The starting design is an antibody Fv set against a mostly helical patch, with adjoining loops, on phosphoglycerate mutase from Curtobacterium. All structures and binding outcomes here are computed, and none has been measured.

Target: MLCTWVSHPEVTVDPTVRIQDWGLSPVGRARAAHIATLFPQPLRIVSSSERKALDTAGIIAGQWGSEFEVDEDLGEMDRSATGYLDPREFEPTVDAFFAEPHRSARGWERAIDAQSRVERAVRRIAAQTPERGIAFIAHGGVGALLLASLRREPISRALDQPAMGSSFAFDPQDWTALSSWEHVG

Starting design: VH: QVQLVQSGAEVKKPGSSVKVSCKASGGTFRTSSISWVRQAPGQGLEWMGGIFVFDDTTNYAQKFQGRVTITADESTSTAYMELSSLRSEDTAVYYCARGYSGDFGSSNLYVWGQGTMVTVSS VL: QSVLTQPPSVSGAPGQRVTISCTGGNSNIGDGNFVHWYQQLPGAAPKLLIYGNNNRSSGVPDRFSGSQSGTSASLAITGLQADDEADYYCQSGDSSGNYVFFGGGTQLTVL

Structure prediction before any mutation:
């Protein structure tokens, strides 16, 4: 069984809107439609509960004529303690998040906790339909954490996605990454 | 199988309101969208608005803004459309239709209710 | 006046090919928004026929096909049959993704 982790494509950033409520930009919507064409056949779709992931999953589901599921444990690391940070504050905070996985960066969910949360969710979801491929529609940050786990490597920002709208393949039975990140959308 | 069953026909006077229900069965209601589309006698389809059930995001066509309210009740898998300040031009068949996405512009409408005739006459 | 323009009617003989156009603009079809097509038989609710420009809904025969180019979309029906006599509507959205537009509808007559 082949599973694919897909990070959402480009979002419209609006500092006056809660981050979880940011939707895809027009470019992001076009990339999500393109992602749907990259699979040889429709897969089971499981999305995080954030708007950007829901938008992505809905576009893919619409192209396939299928439905999608939501699991909130696929969400990005919880950054509600800071809310929106401009890039000059955001990037160092992300560096700290990955560099010290057992410590909270500015009140954010710890990287080790986020990794454990996503691992448990992926294992539970995959066990429900062990014979079916699954497209997990989620995020780059926790995707890097999942990838570290699948490779049995330390958590590191070196495993971060190259761009929004990236994917990697993995085998949830063997718990093994089958590819690195590829920018697909 | 996904099905949508709507409430029965209504006869209303000008200036009143109507509330049409749309009960969904089958599929996953929480991640669906429900659009409302009307069709006046001998006329084409006209989108009125829709709701994405997961987070209650609603959008209304400009023509109906201020007169239409769309809601959903997850516990009963039922969506509602209420149109106020009715006039004779509102005489039409009102359909609910199920889609996949909170991006209403991208969503196809893959299942339709049977339609509800609303007649507005004095 | 509809944002998406369809011819009011088209006709064809059994076995022939007909096309139904759907013309929009840069802020809808031209901005990469999907086009969907619906068939409405007399007295019935609309039924999804083609979605995402060119994908057939379940149970739709392959003689129905959709295409999109630039600011326009087209529904083609080959091997025309009497049962194809219906109204056909295209649907697309606006560039924001928030709104839905239907074409004005096309009445297909099979002669």
């Amino acid at each position: 069984m082949l599973c694919t982790w897909v990070s959402h494509p480009e979002v419209t950033v609006d500092p006056t809107v809660r981050i979880q409520d940011w939707g895809l930009s027009p470019v992001g919507r076009a990339r999500a439609a393109h992602i749907a064409t990259l699979f040889p056949q429709p897969l089971r779709i499981v999305s995080s509960s954030e708007r950007k992931a829901l938008d992505t999953a809905g576009i893919i589901a619409g192209q396939w004529g299928s439905e999608f599921e939501v699991d909130e444990d696929l969400g990005e690391m919880d950054r509600s303690a800071t809310g929106y940070l401009d890039p000059r504050e955001f990037e160092p905070t992300v560096d700290a998040f990955f560099a010290e996985p057992h410590r909270s960066a500015r009140g954010w969910e710890r990287a080790i906790d986020a990794q454990s949360r996503v691992e448990r969710a992926v294992r539970r979801i995959a066990a429900q339909t062990p014979e079916r491929g699954i497209a997990f529609i989620a995020h780059g940050g926790v995707g890097a954490l999942l990838l570290a786990s699948l490779r049995r490597e330390p958590i590191s920002r070196a495993l971060d996605q190259p761009a929004m709208g990236s994917s990697f393949a993995f085998d949830p039975q063997d718990w093994t990454a089958l590819s690195s990140w590829e920018h697909v959308g | 199988q996904v099905q949508l069953v709507q409430s029965g026909a209504e006869v209303k006077k000008p200036g009143s309101s109507v509330k049409v229900s749309c009960k969904a069965s089958g599929g996953t209601f929480r991640t669906s969208s429900i659009s409302w589309v009307r069709q006046a006698p001998g006329q084409g389809l006209e989108w009125m608005g829709g709701i994405f059930v997961f987070d209650d995001t609603t959008n209304y066509a400009q023509k109906f803004q201020g007169r239409v309210t769309i809601t959903a009740d997850e516990s009963t898998s039922t969506a509602y459309m209420e149109l106020s300040s009715l006039r004779s031009e509102d005489t039409a068949v009102y359909y609910c239709a199920r889609g996949y996405s909170g991006d209403f512009g991208s969503s196809n409408l893959y299942v339709w209710g049977q339609g509800t005739m609303v007649t507005v006459s004095s | 006046q509809s944002v998406l323009t369809q011819p009011p009617s088209v006709s064809g003989a059994p076995g022939q090919r007909v096309t139904i156009s759907c013309t929009g603009g840069n802020s809808n079809i031209g901005d990469g928004n999907f086009v969907h097509w619906y068939q409405q038989l007399p007295g019935a609710a609309p039924k999804l026929l083609i979605y995402g420009n060119n994908n057939r809904s379940s149970g739709v025969p392959d003689r129905f096909s959709g295409s999109q180019s630039g600011t326009s979309a087209s529904l083609a029906i080959t091997g025309l049959q009497a049962d194809d006599e219906a109204d056909y509507y295209c649907q697309s959205g606006d560039s924001s993704g928030n709104y839905v537009f239907f074409g004005g509808g096309t009445q297909l007559t099979v002669l």

Numbering runs sequentially along each chain; binder residues are marked VH or VL. VH CDR-H2 brings aromatic rings to target Leu54 and pairs its Asp55 with target Arg51. CDR-H3 lies along target residues 58 to 67, forming salt bridges to target Arg29 and Glu67. VL covers the helical surface around target Ala33 and Gln63. Each design is compared with the reference, the best so far, which begins as this Fv.

Problem: Real talk, are VH D56G and VL N55K bad news for predicted binding?

Solution: No, good news: it rises sharply, and both enter the reference. VH position 56 has no steady target contact before or after, and VL Lys55 only grazes target Gln63, as asparagine did. Elsewhere, VH Phe52 and Tyr100 actually lose contacts. The contacts don't explain the gain, and neither substitution can take sole credit.

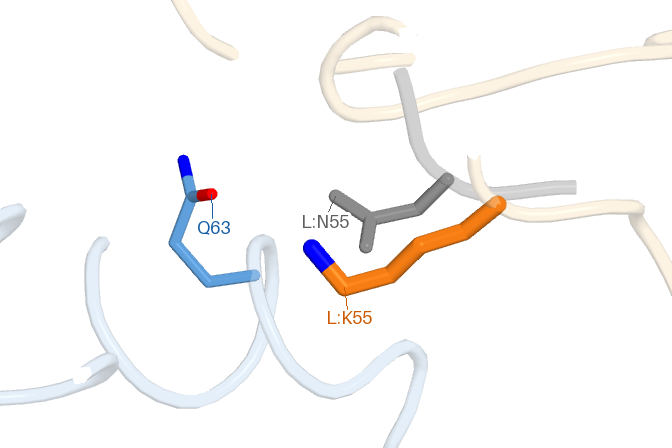
VL N55K beside target Gln63, with the old side chain gray, the new one orange and target residues blue. Each close-up shows one of several predicted models, with close polar atoms joined by dashes; the discussion ignores those that don't recur across predictions.

Problem: Does binding survive VH F54E intact?

Solution: No, it is predicted to weaken greatly, so the reference stands. VH Phe54 rests against target Leu54, whereas the glutamate design cannot be placed on the target with confidence. A charged carboxylate is probably a poor replacement for a ring on this hydrophobic surface.

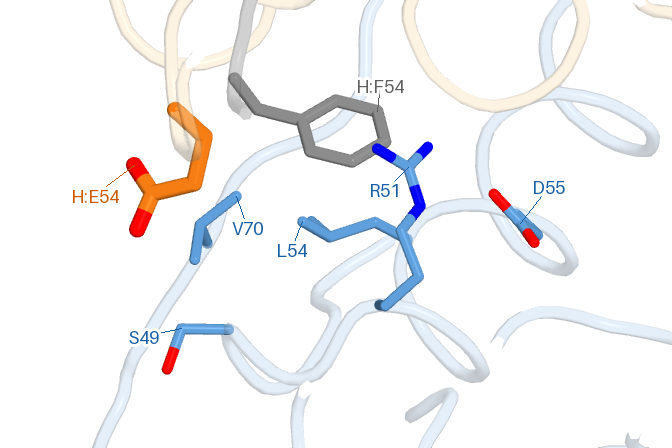
VH F54E with target Ser49, Arg51, Leu54 and Val70.

Problem: Do VH Y100R and G102Y reduce affinity for the target?

Solution: Yes, predicted affinity falls steeply, and neither is kept. VH Tyr100 lies over target Ala61, Gly62 and Gly65; arginine instead packs against Gly65 and Ser66 and hydrogen-bonds to their backbone. VH Gly102 makes only glancing contacts, while tyrosine packs against and hydrogen-bonds to target Arg51. Meanwhile, Arg51 loses its links to VH Asp55 and Thr57, so the new contacts may displace more valuable ones.

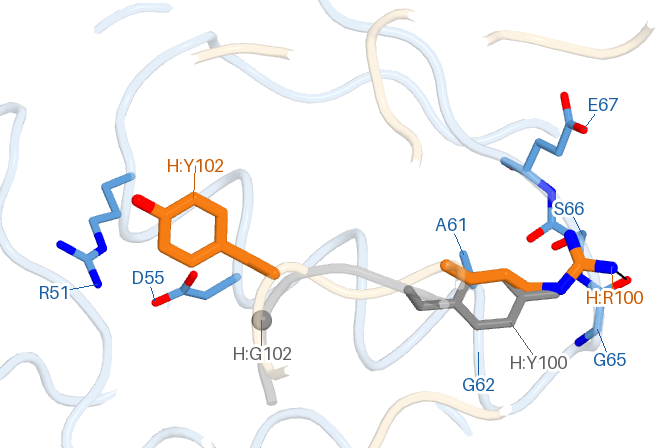
VH Y100R and G102Y with target Arg51, Asp55, Gly62, Gly65 and Ser66.

Problem: What is the expected affinity change with VH T28N and V53I?

Solution: An increase, and both join the reference. In CDR-H1, VH Thr28 only brushes target Glu67. Asn28 hydrogen-bonds to it through its own backbone and also reaches the backbone of target Phe68, a natural job for an amide. VH position 53 has no steady target contact either way. The new bonds may help, but the substitutions' effects are not separated.

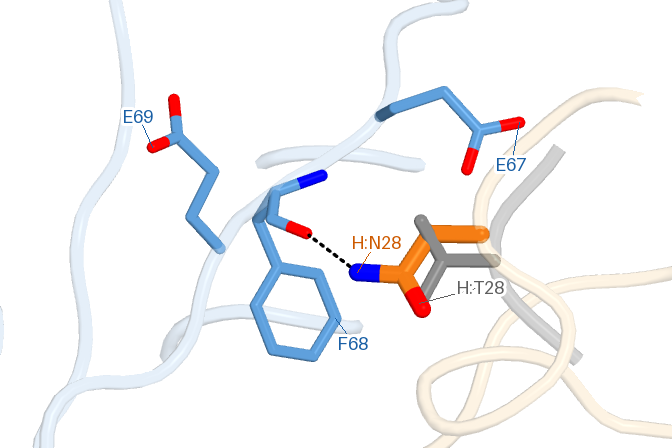
VH T28N beside target Glu67, Phe68 and Glu69.

Problem: Are VH F52Y and D103E bad news for modelled binding?

Solution: Yes, it suffers badly, and the reference is unchanged. There, VH Phe52 skims target Arg51, while VH Asp103 forms a salt bridge with target Arg29 and packs against it and Ile59. Adding just a hydroxyl and a methylene leaves no reliable pose, so the cause cannot be traced to particular contacts.

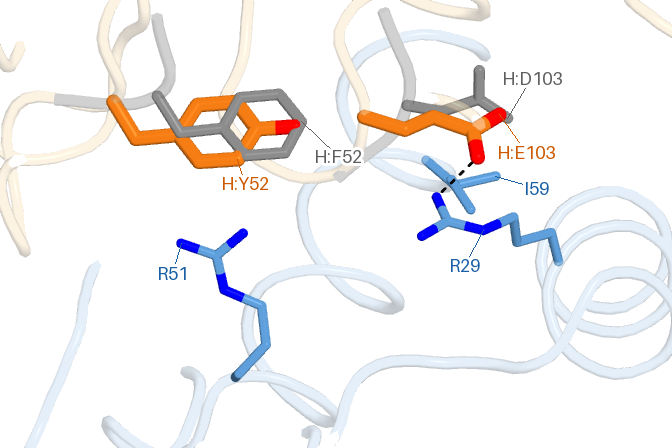
VH D103E and F52Y with target Arg29, Arg51 and Ile59.

Problem: Does binding come through VH G102K intact?

Solution: No, the prediction is much weaker, and glycine stays. Where glycine hardly meets the target, lysine presses a positive charge against target Arg51. The VH Asp55 salt bridge to Arg51 disappears, as does VH Phe54 packing on target Leu54, despite some new contacts elsewhere. Neutral tyrosine here also came with loss of that bridge, suggesting that bulk is a problem and repulsion adds to it.

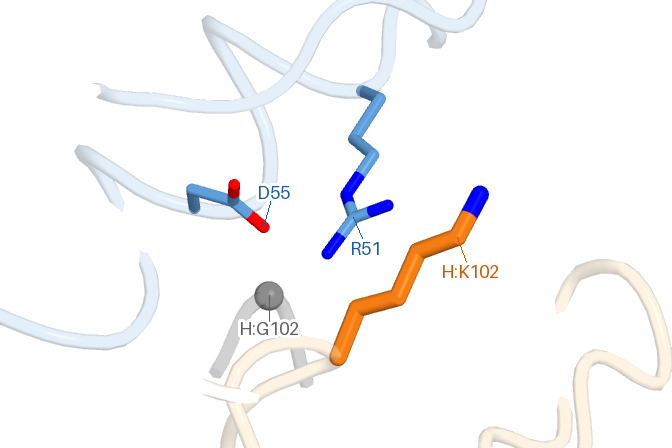
VH G102K near target Arg51 and Asp55, with the old binder laid onto the new pose.

Problem: Do VH N28T and VL D31A lower affinity?

Solution: Yes, computed affinity decreases, so both are dropped. VH Thr28 keeps the backbone hydrogen bond to target Glu67 and adds a side-chain one, but misses asparagine's link to target Phe68. VL position 31, in CDR-L1, has no steady target contact in either form. This fits a preference for VH Asn28, though the VL substitution may contribute.

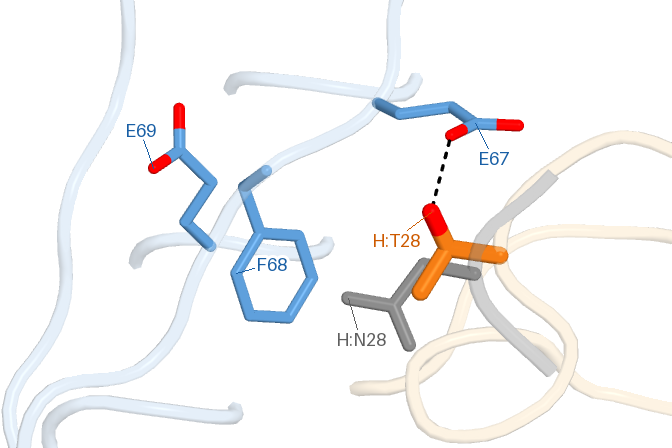
VH N28T with target Glu67, Phe68 and Glu69.

Problem: What affinity change is expected for VH N108Q?

Solution: An increase, making this the new reference. Both amides hydrogen-bond to the backbone of target Gly62, but the longer glutamine also packs against that residue. Nearby, VH Tyr100 gives up target Ala61 while regaining Ser66 and its hydrogen bond to the Gly65 backbone, and VH Phe52 returns to target Leu54. The extra reach seems to let the interface settle more snugly.

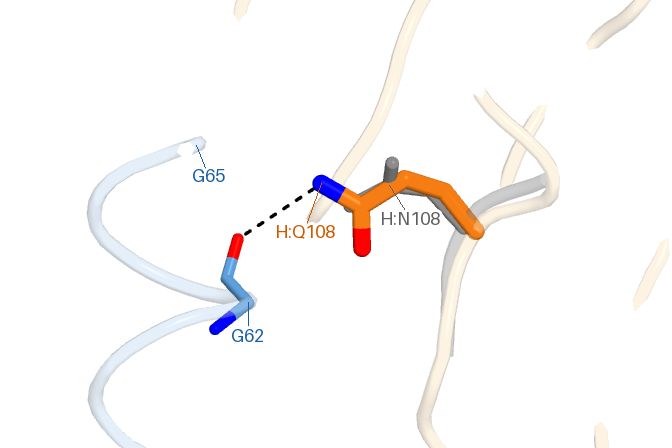
VH N108Q beside target Gly62 and Gly65.

Problem: Real talk, is VH S33T bad news for predicted binding?

Solution: No, it rises, and VH Thr33 is carried into the reference. Neither serine nor threonine at this CDR-H1 position makes steady contact with the target. The added methyl might support the neighboring loops, but the contacts offer no explanation.

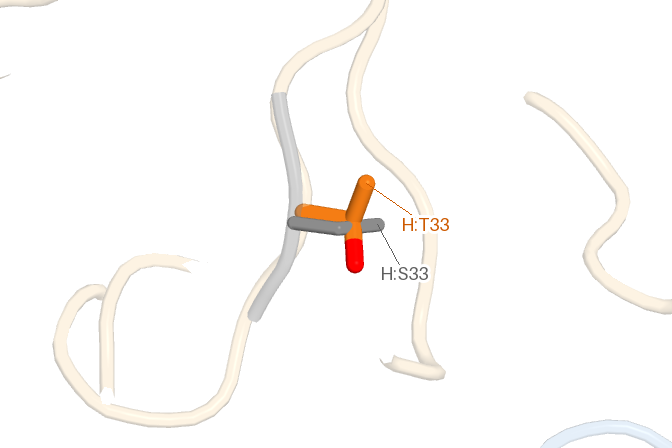
VH S33T, with no target residue close enough to be drawn.

Problem: Does binding survive VH Y100N and VL S95A intact?

Solution: No, modelled binding weakens severely, and the reference holds. VH Tyr100 covers target Gly62, Gly65, Ser66 and Glu67 and hydrogen-bonds to the Gly65 backbone; asparagine only skims the area. VL Ala95 keeps serine's backbone hydrogen bond to target Arg29 but loses its packing on Pro26. VH Thr57 also releases target Arg51, and VH Asp103 leaves Ile59. Either substitution could contribute to this loosening.

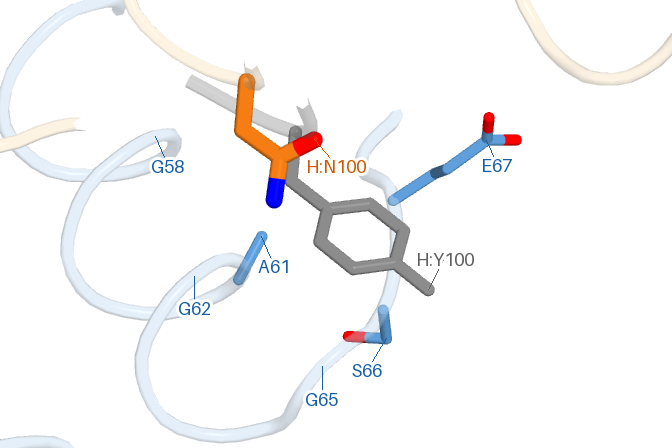
VH Y100N with target Gly62, Gly65, Ser66 and Glu67.

Problem: Does VH Y100G reduce affinity?

Solution: Yes, affinity is predicted to decrease, so tyrosine stays. Glycine gives up the ring's packing and hydrogen bond, merely brushing target Gly58 and Phe68. New packing of VH Asp103 on target Arg29 apparently cannot compensate. This lone substitution supports a role for the ring: the target's glycines leave backbone exposed, which suits a broad, flat side chain.

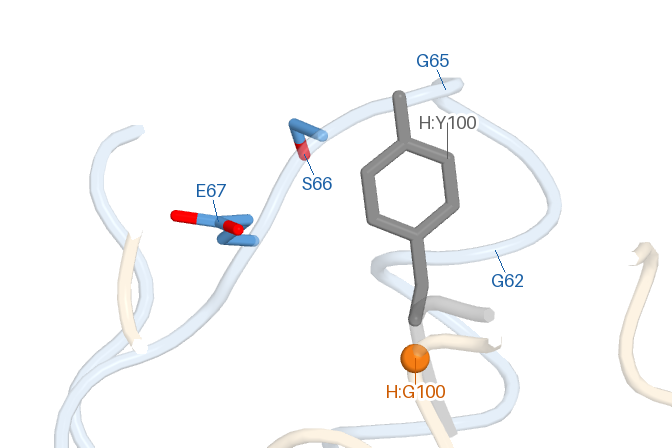
VH Y100G with target Gly62, Gly65, Ser66 and Glu67.

Problem: What is the expected affinity change with VH F54I and D103E?

Solution: A large decrease, and neither is adopted. VH Ile54 retains phenylalanine's packing on target Leu54 and Val70 but loses Ser49. VH Glu103 keeps the salt bridge to target Arg29, yet trades Ile59 for packing on Arg29 and the like-charged target Asp55. The longer acid may overreach into repulsion, though its effect is not separated from that of losing the ring.

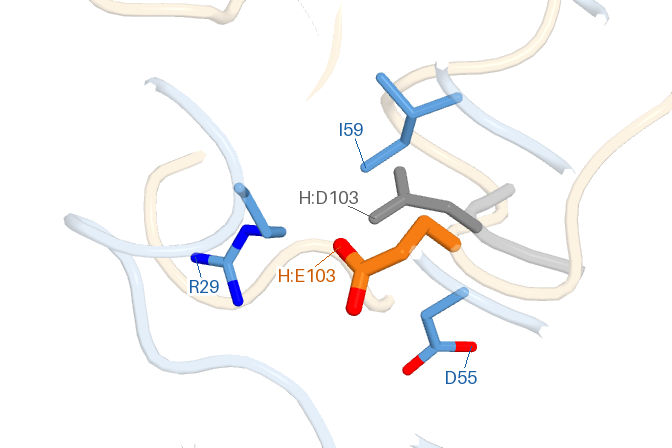
VH D103E among target Arg29, Asp55 and Ile59.

Problem: Are VH N28I and F52Y bad news for computed binding?

Solution: Yes, it suffers, leaving the reference as it is. VH Ile28 keeps the backbone hydrogen bond to target Glu67, asparagine's only contact in this reference, and adds packing there. VH Phe52 sits against target Leu54 and Phe68, which tyrosine hardly reaches. The hydroxyl may fit poorly on that hydrophobic patch, although F52Y is never tested alone.

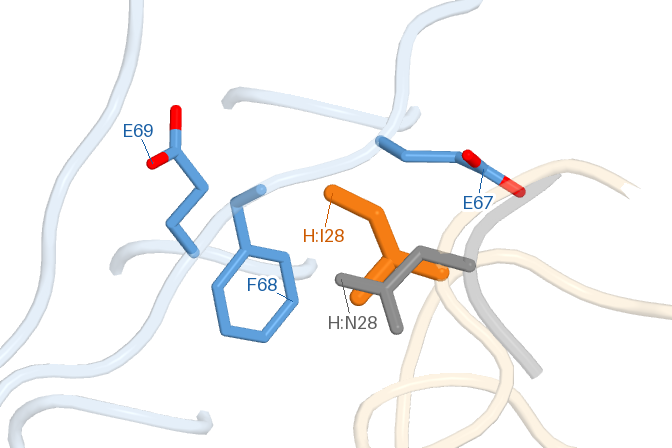
VH N28I beside target Glu67, Phe68 and Glu69.

Problem: Does binding come through VH S101D and VL F34R intact?

Solution: No, predicted binding is far weaker, and both are discarded. VH Asp101 packs against target Gly58, as serine does. VL Arg34 loses phenylalanine's packing on target Ala33 and Gln63, only grazing the latter. Backbone hydrogen bonds from VH Gly102 to target Arg51 and VL Asp94 to target Arg29 also vanish, along with VH Asp103 packing on target Ile59. Either new charge may be unwelcome against this largely uncharged surface.

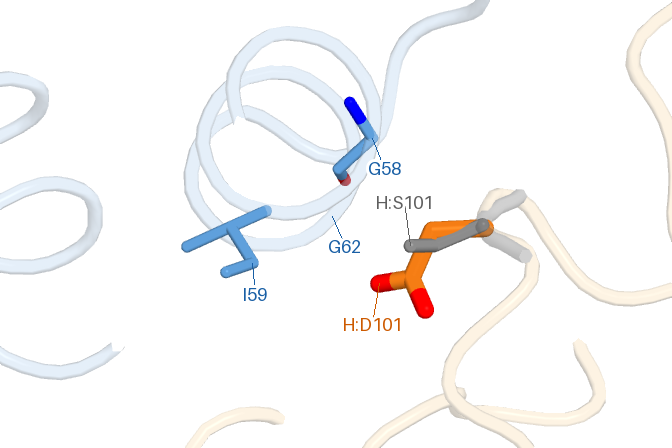
VH S101D with target Gly58, Ile59 and Gly62.

The best design overall carries VH T28N, S33T, V53I, D56G and N108Q, plus VL N55K. It is predicted to bind far better than the start, with a confidently modelled interface in which VL Lys55 now packs against and hydrogen-bonds to target Gln63.

Final design: VH: QVQLVQSGAEVKKPGSSVKVSCKASGGNFRTSTISWVRQAPGQGLEWMGGIFIFDGTTNYAQKFQGRVTITADESTSTAYMELSSLRSEDTAVYYCARGYSGDFGSSQLYVWGQGTMVTVSS VL: QSVLTQPPSVSGAPGQRVTISCTGGNSNIGDGNFVHWYQQLPGAAPKLLIYGNNKRSSGVPDRFSGSQSGTSASLAITGLQADDEADYYCQSGDSSGNYVFFGGGTQLTVL

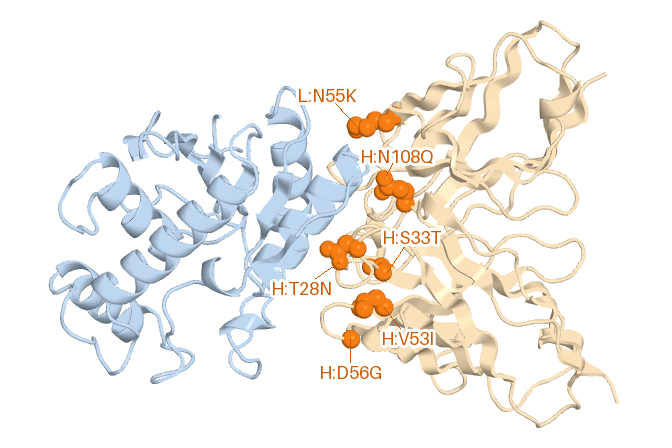
The whole final complex, with the target pale blue, the binder pale orange and side chains that differ from the start as orange spheres.

So what does this target want? The predictions favor aromatic coverage: VH Phe54 on target Leu54 and Val70, VH Phe52 on target Leu54 and Phe68, VH Tyr100 along the Gly62 to Glu67 stretch, and VL Phe34 on target Ala33 and Gln63. They retain complementary charges, with VH Asp55 at target Arg51, VH Asp103 at target Arg29 and VH Arg98 at target Glu67. Amides suit the exposed backbone, most clearly VH Gln108 at target Gly62 and more tentatively VH Asn28 near target Glu67. Away from direct contact, they favor VH Thr33 for unclear reasons.

The predictions argue against charge at VH position 54, stripping the ring from VH position 100, and bulk or positive charge at VH Gly102, beside target Arg51. With less certainty, because these come only from paired substitutions, they also disfavor lengthening VH Asp103, adding a hydroxyl to VH Phe52, and placing charges at VH position 101 or VL position 34.